Designing a minibinder against an Htaa domain-containing protein

A histidine lies on the strands of this target, next to a hydrophobic patch of valine and phenylalanine side chains. Its ring can both pack against carbon and form hydrogen bonds, a useful versatility in a site that is also rich in acidic residues. The target is an Htaa domain-containing protein from Promicromonosporaceae, and the binder is a 66-residue minibinder with three helices.

Target sequence: MKRSLTIGTVAAAASLALAAPAGAAPQIIIDHWTEHLAYLADEDPEFCQDLGFPVWFELDASGTFRGTVRNGVFYGASTVHESGSYTNLENGKTYSFRTYGNDMDTDVTGLGDGLVEIDVHHTGVASLWSVDGKPVLTDAGRVTFTLVIDTKGTPDPEDDEEIGFEFHRFTGGSQTEGRDFCADLVEFIG

Starting binder: MKFDIEKYLKKLLKDVEEGKDISKKSILKKMALLSQLKMMFVKSDPELFHIAQKIMRKYQKKLEKM

Modelled complex:
Amino acid sequence: MKRSLTIGTVAAAASLALAAPAGAAPQIIIDHWTEHLAYLADEDPEFCQDLGFPVWFELDASGTFRGTVRNGVFYGASTVHESGSYTNLENGKTYSFRTYGNDMDTDVTGLGDGLVEIDVHHTGVASLWSVDGKPVLTDAGRVTFTLVIDTKGTPDPEDDEEIGFEFHRFTGGSQTEGRDFCADLVEFIG
Amino acid sequence: MKFDIEKYLKKLLKDVEEGKDISKKSILKKMALLSQLKMMFVKSDPELFHIAQKIMRKYQKKLEKM
Repeated sequence: MKRSLTIGTVAAAASLALAAPAGAAPQIIIDHWTEHLAYLADEDPEFCQDLGFPVWFELDASGTFRGTVRNGVFYGASTVHESGSYTNLENGKTYSFRTYGNDMDTDVTGLGDGLVEIDVHHTGVASLWSVDGKPVLTDAGRVTFTLVIDTKGTPDPEDDEEIGFEFHRFTGGSQTEGRDFCADLVEFIG
Repeated sequence: MKFDIEKYLKKLLKDVEEGKDISKKSILKKMALLSQLKMMFVKSDPELFHIAQKIMRKYQKKLEKM
């Protein structure tokens, strides 16, 4: 069963983030993954239009996914580390980030009629942003929320549908709050 | 330059829900960007945070099939 899989997991392309079926005997699934991306970011038509300079994006990401089944209920948890950068190829200036995060399904409850309620703690959403190696902005905190998933009465997670979301709380600090990411690229590395 | 994050997220969600073709590379870069952007409005606009998380969950599901 994949219904309780990690929310907010990044770059898990090589991950075996496959969950065990609901109702199976106790089991543990552990997946360690790594990913590297490098590409010209301004080739993305949805990325920061009209920056005026080409941007090279690099990312190294790694993490661990753990799935645990208890009494037929699947609980997902993951950790993620990211290290990435945006480089202005005309001047060599770099806007880089490091992130450490943890997602955890802390409570999974059957509501009947194929519905499942999942409480999620998204902790350690810390991002340290640097310009040419000098820190400029930090985000850190914890987000809690609840999802309601309609499993359609099947064990197949592919037909799952999110039908509810309730935000609970963000606790922490976000220095990026209210900023414009593309304007920041121009300001910091333009 | 102004990045209209709400328009960006709503378009991505629509594209994903409509099953628009997308490469593995593009999914990975969009997920990395979404991971960073969601913190810029988590306090002021939890609904945009929700949309970003929903897109990421849908992309993760697509990656599992690739």

That histidine is the target's His122, and the binder meets the surrounding site mainly through its second and third helices. Every structure and outcome here is a computed prediction, and none was measured in a lab. Each round edits the baseline, meaning the best design so far, and is compared with it.

Round 1 makes the edit Q53Y in the third helix, and predicted affinity rises. The glutamine only grazes target Phe145, whereas the tyrosine packs against Phe145 and Ile7 and hydrogen bonds to Asp103. An aromatic ring probably fills this partly hydrophobic space more completely. Q53Y joins the baseline.

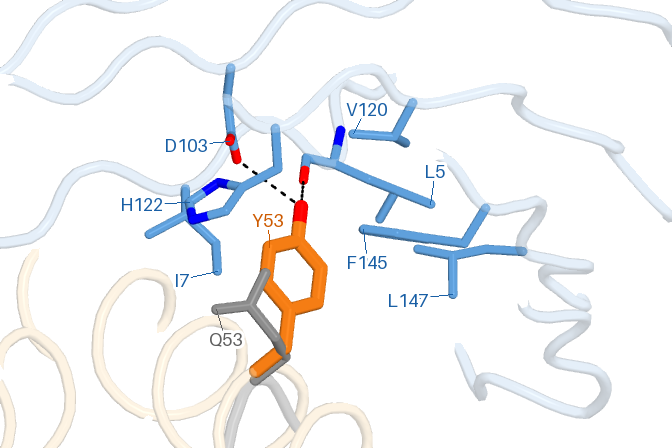
Q53Y is shown with the old side chain in gray, the new one in orange, and target residues including Ile7, Asp103 and Phe145 in blue. Throughout, dashed lines are the polar contacts of just the one model drawn; the text goes by what most predictions agree on, which may be fewer bonds.

Round 2 tries F49K, one turn earlier, and the design ranks far worse. The phenylalanine rests on target His122, Val143 and Phe145, while the lysine reaches only Phe167. Several second-helix contacts disappear too. The likely problem is that a flexible, charged side chain cannot cover this hydrophobic patch as a ring does. The binder keeps Phe49.

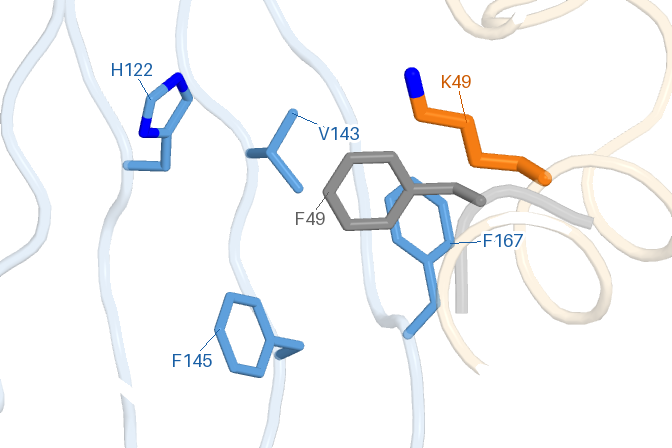
F49K is shown with target His122, Val143, Phe145 and Phe167.

Round 3 combines S35R, M39W and V42A in the second helix, and the result ranks better. Binder Arg35 replaces a hydrogen bond to target Glu82 with salt bridges to Glu35 and Glu82. Trp39 keeps the methionine's contacts and spreads onto target His122, Thr123, Gly124, Gly141 and Val143, where the glycines plausibly leave room for a broad ring. Ala42 retains target Phe170 but gives up Val143 and Phe167. No single edit can take the credit, and all three are carried forward.

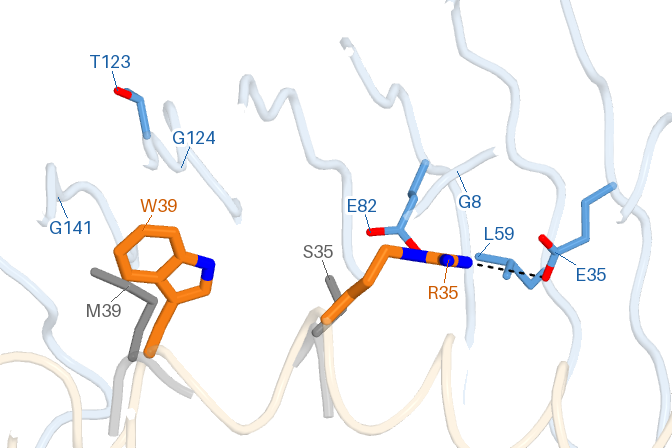
M39W and S35R appear with target Glu35, Glu82, Thr123, Gly124 and Gly141.

With F3Y, K29D and Y53W in round 4, predicted affinity falls sharply. In the binder's opening loop, Tyr3 holds target Cys182 but loses Phe47 and Asp180. In the second helix, Asp29 forfeits a salt bridge to target Glu43 and brings its negative charge near Asp44. The binder's Trp53 reaches target Leu147 at the expense of His122 and Asp103. Charge repulsion and an oversized ring are both plausible causes. The baseline stands.

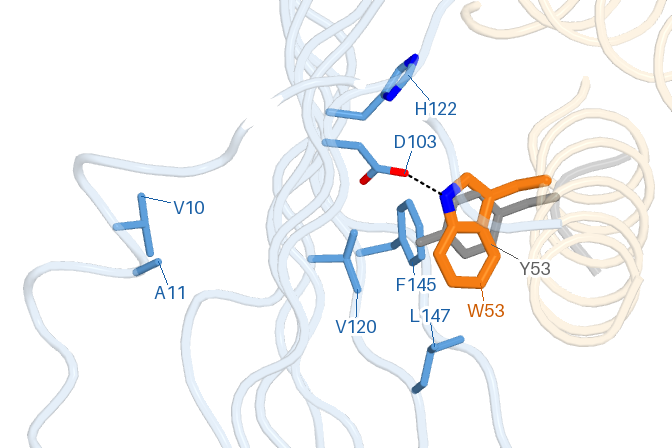
Y53W is drawn among target Asp103, His122, Phe145 and Leu147.

Round 5 tests Q60N in the third helix, and the ranking hardly moves. A faint contact with target Thr6 becomes a hydrogen bond to its backbone, while binder Ser44 loses a backbone hydrogen bond to target Glu177. The gain and loss may offset each other, and the edit is not kept.

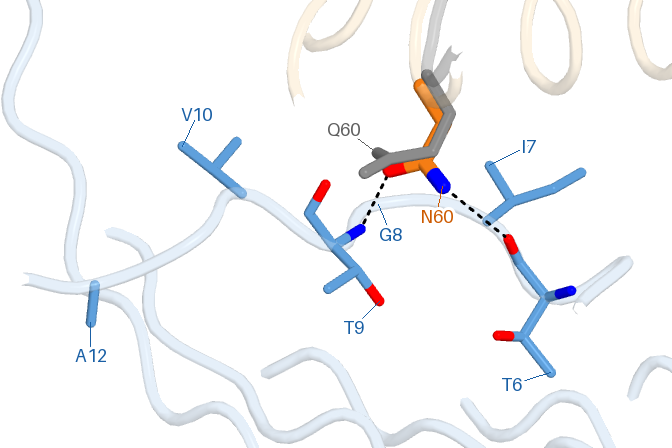
Q60N appears beside the target stretch from Thr6 to Val10.

Round 6 brings L33D, M40Q and Y53F, leaving predicted affinity about level. Binder Asp33 loses the leucine's contact with target Phe47. Gln40 hydrogen bonds to target Thr176 but releases the loop from Gly178 to Phe181. Phe53 still lies against target His122 and Phe145, though it has no hydroxyl for Asp103. That bond may be dispensable, or a new salt bridge from binder Lys24 to target Glu35 may help compensate. None of the edits is retained.

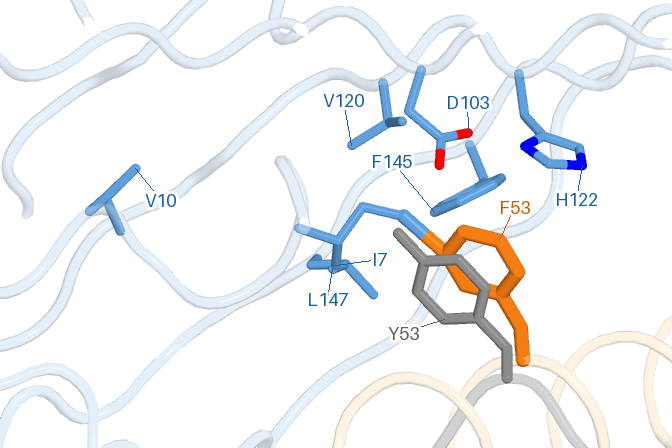
Y53F is shown with target Ile7, Asp103, His122 and Phe145.

In round 7, A42G ranks worse. The alanine's methyl group sits against target Phe170, which glycine scarcely reaches, and binder Leu37 also loses target Phe181. Both the missing methyl and glycine's low preference for helices could contribute. Alanine stays.

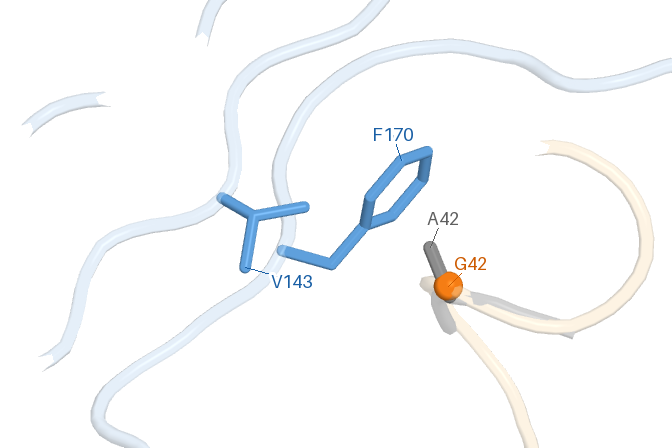
A42G is drawn next to target Val143 and Phe170.

Round 8 introduces Y8R, Q36H and W39K, and predicted affinity falls. In the first helix, Arg8 exchanges contacts with target Asp44 and Glu46 for a hydrogen bond to the Pro45 backbone. Binder His36 adds target Tyr86 but drops a hydrogen bond to Glu82. Lys39 leaves the whole surface that tryptophan covers and meets target Val125 and Ser127 instead. Losing that ring is a natural suspect, though its effect is not isolated. The set is discarded.

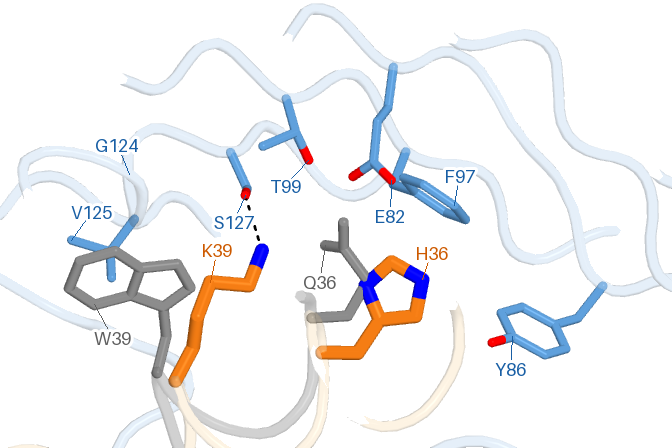
W39K and Q36H appear with target Glu82, Tyr86, Phe97, Val125 and Ser127.

Round 9 groups R35Q, F41Y and Y53F, and the design ranks worse. Neutral Gln35 cannot form the salt bridges to target Glu35 and Glu82. Binder position 41 only brushes the target with either ring, and Phe53 loses target Asp103 and His122 while gaining Leu147. Since Y53F is tolerated in round 6, the missing salt bridges may matter more, but the accompanying edits differ. The baseline is unchanged.

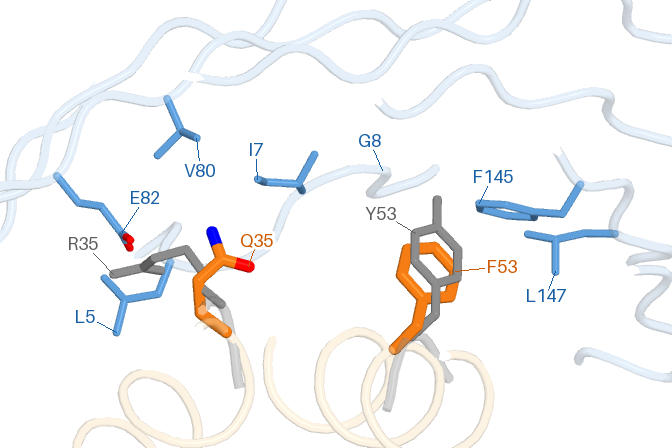
Y53F and R35Q are shown with target Val80, Glu82, Phe145 and Leu147.

Round 10 makes A32S in the second helix, with little effect on predicted affinity. The alanine has only marginal contacts, and the serine's hydroxyl finds target Glu82. Meanwhile binder Arg35 loses its salt bridge to target Glu35, so one polar interaction may simply replace another. The edit is set aside.

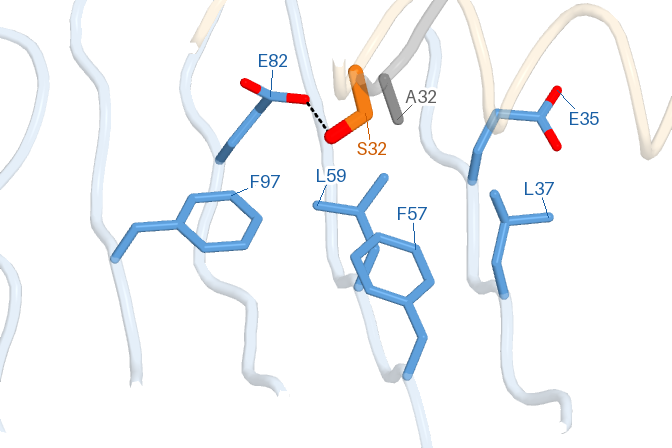
A32S is drawn with target Glu35, Leu37, Leu59 and Glu82.

R35N, Q36L and K43G make up round 11, which ranks about even with the baseline. Binder Asn35 swaps the salt bridges for hydrogen bonds to target Glu82 and Thr99. Leu36 stays on target Phe97, trading Glu82 and Trp129 for Leu128, and Gly43 largely lets go of target Phe170. The result suggests that hydrogen bonds can stand in for charge at position 35, at least in this combination. Nothing is carried forward.

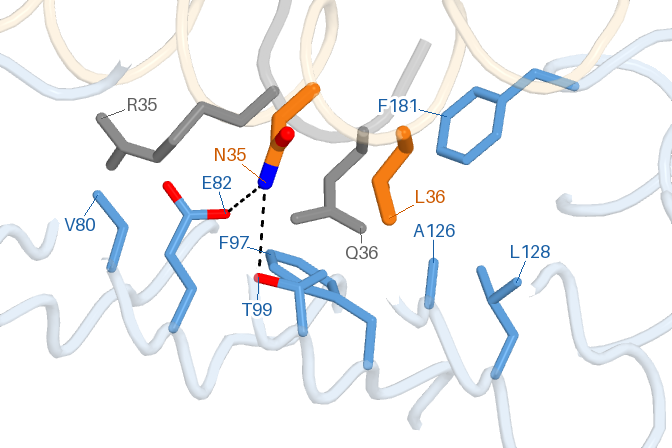
Q36L and R35N appear with target Glu82, Phe97, Thr99 and Leu128.

Round 12 applies M1F, K43I and F49L, and predicted affinity falls. At the binder's tip, Phe1 keeps target Asp50 and Leu51 while shifting toward Ala183 and Val186. Ile43 holds target Phe170 and adds Glu177. Leu49, like the lysine in round 2, leaves target His122, Val143 and Phe145 for Phe167. That parallel hints that position 49 needs the ring's shape as well as its hydrophobicity. The edits are dropped.

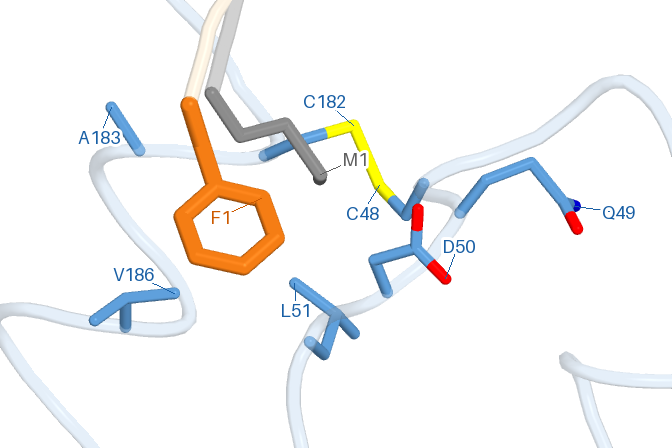
M1F is shown with target Asp50, Leu51, Cys182, Ala183 and Val186.

Round 13 tests M40L alone, and it ranks worse. The leucine keeps target Thr176 and the backbone hydrogen bond with Gly178 but loses Arg179, Asp180 and Phe181. Next door, binder Trp39 loses target Asp139 and Ser174. Glutamine sheds the same loop contacts in round 6 with no net penalty, so the cause may instead be that branched leucine disturbs its neighbor. The baseline keeps methionine.

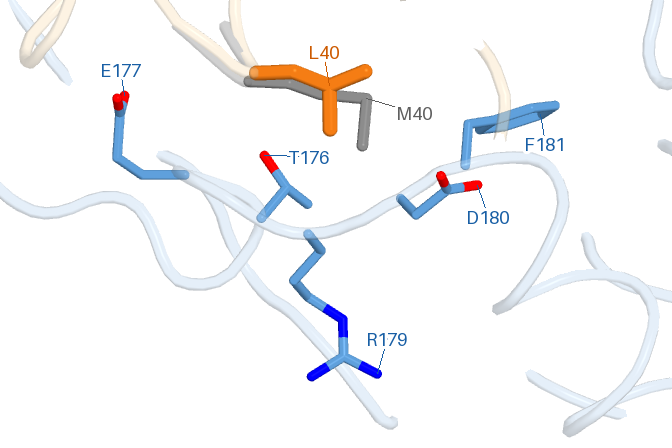
M40L appears beside target Thr176, Arg179, Asp180 and Phe181.

With A42Y in round 14, predicted affinity falls steeply. The tyrosine keeps target Phe170, adds Val143 and His122, and hydrogen bonds to the histidine. Binder Trp39, however, loses both His122 and Phe170. The two large rings appear to compete for one surface, a reminder that a residue can gain contacts at a neighbor's expense. Alanine remains.

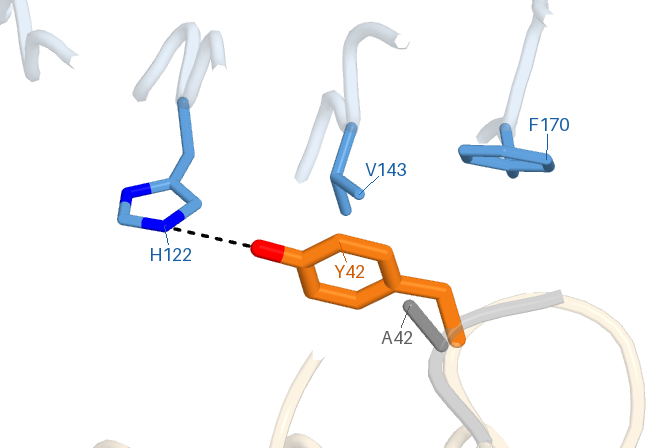
A42Y is drawn with target His122, Val143 and Phe170.

Round 15 combines A32S, K38L and M40E in the second helix, and predicted affinity rises. Ser32 again hydrogen bonds to target Glu82. Leu38 leans on target His122 as the lysine does, perhaps without the cost of partly burying a charge. Glu40 gives up the methionine's loop contacts and touches target Glu177, which offers no obvious benefit. Elsewhere, binder Lys24 gains a salt bridge to target Glu35, and Lys25 settles against target Leu37 and Tyr39. A32S is neutral alone, so the gain presumably involves the other edits or the combination. All three enter the baseline.

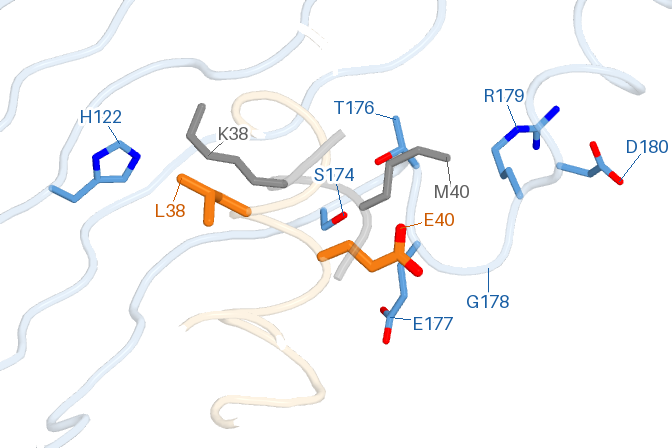
M40E and K38L are shown with target His122 and the loop from Thr176 to Asp180.

Round 16 tries K2F, Q36L and K43D, and the ranking stays roughly the same. Binder Phe2 only skims target Asp180, while Leu36 keeps target Phe97 and adds Leu128. Asp43 retains target Phe170 but replaces a salt bridge to Glu177 with a close pair of negative charges. Extra packing may balance the poorer electrostatics. These edits are not adopted.

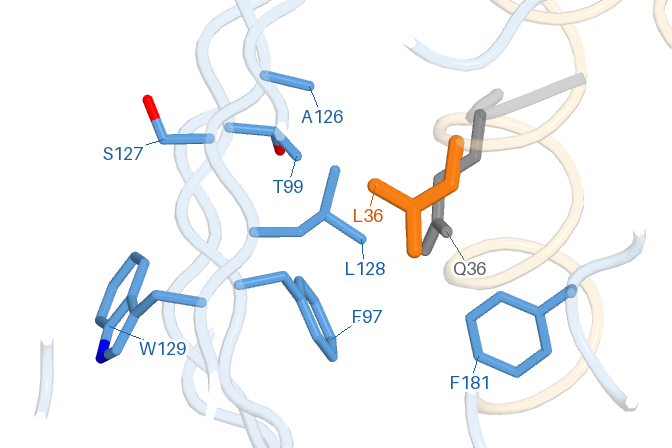
Q36L appears among target Phe97, Thr99, Leu128 and Trp129.

In round 17, A42L, M56V and Q60F together rank far worse. Ala42 now contacts target Val143, Phe167 and Phe170, and leucine loses Phe167 while adding a backbone hydrogen bond to Glu177. In the third helix, the shorter Val56 loses target Val10, and Phe60 moves from target Thr6 to Ser4 and Leu5. Crowding at position 42 would agree with round 14, but the other edits could also be responsible. The baseline holds.

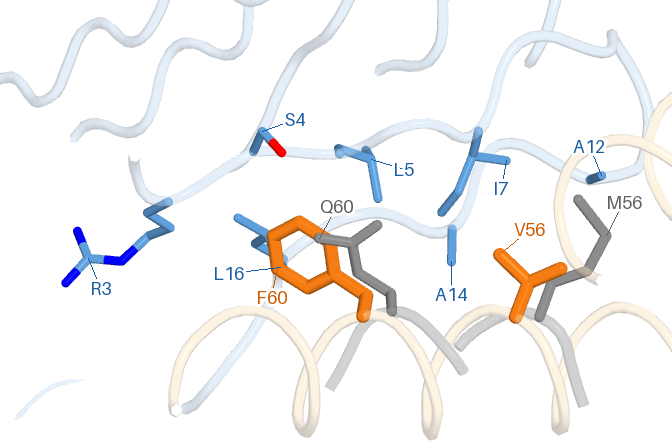
Q60F and M56V are drawn with target Ser4, Leu5, Ile7 and Ala14.

The best design overall comes from round 15 and carries A32S, S35R, K38L, M39W, M40E, V42A and Q53Y. It ranks far better than the start, and its interface is predicted with confidence.

Final binder: MKFDIEKYLKKLLKDVEEGKDISKKSILKKMSLLRQLLWEFAKSDPELFHIAYKIMRKYQKKLEKM

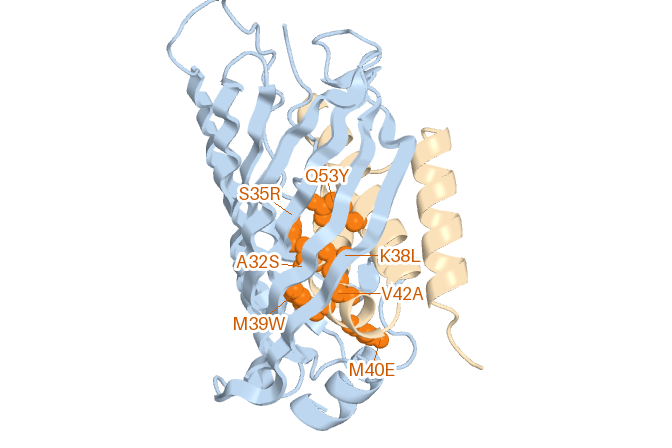
The final complex shows the target in pale blue and the binder in pale orange, with side chains that differ from the start as orange spheres.

The predictions favor a binder that covers the strands around target His122 with aromatic rings. The clearest cases are binder Phe49 against target Val143 and Phe145, and Tyr53 between target Phe145 and Asp103. Tryptophan at 39, over target Gly124 and Gly141, and leucine at 38, against His122, also appear suitable, though both are supported only by grouped edits. Position 42 does best with something small, as alanine ranks above both glycine and tyrosine.

Around this core, the favored design meets the target's acids with basic or hydrogen-bonding side chains. Binder Arg35 and Ser32 face target Glu82, and binder Lys24, Lys43 and Arg57 pair with target Glu35, Glu177 and Glu162, respectively. Positions 36 and 43 seem more forgiving, and position 40 accepts polar residues in combination with other edits. The predictions argue against lysine at 49, leucine at 40, and glycine or a bulky ring at 42. More tentatively, they also disfavor removing the ring at 39 or placing an acid at 29, close to target Asp44.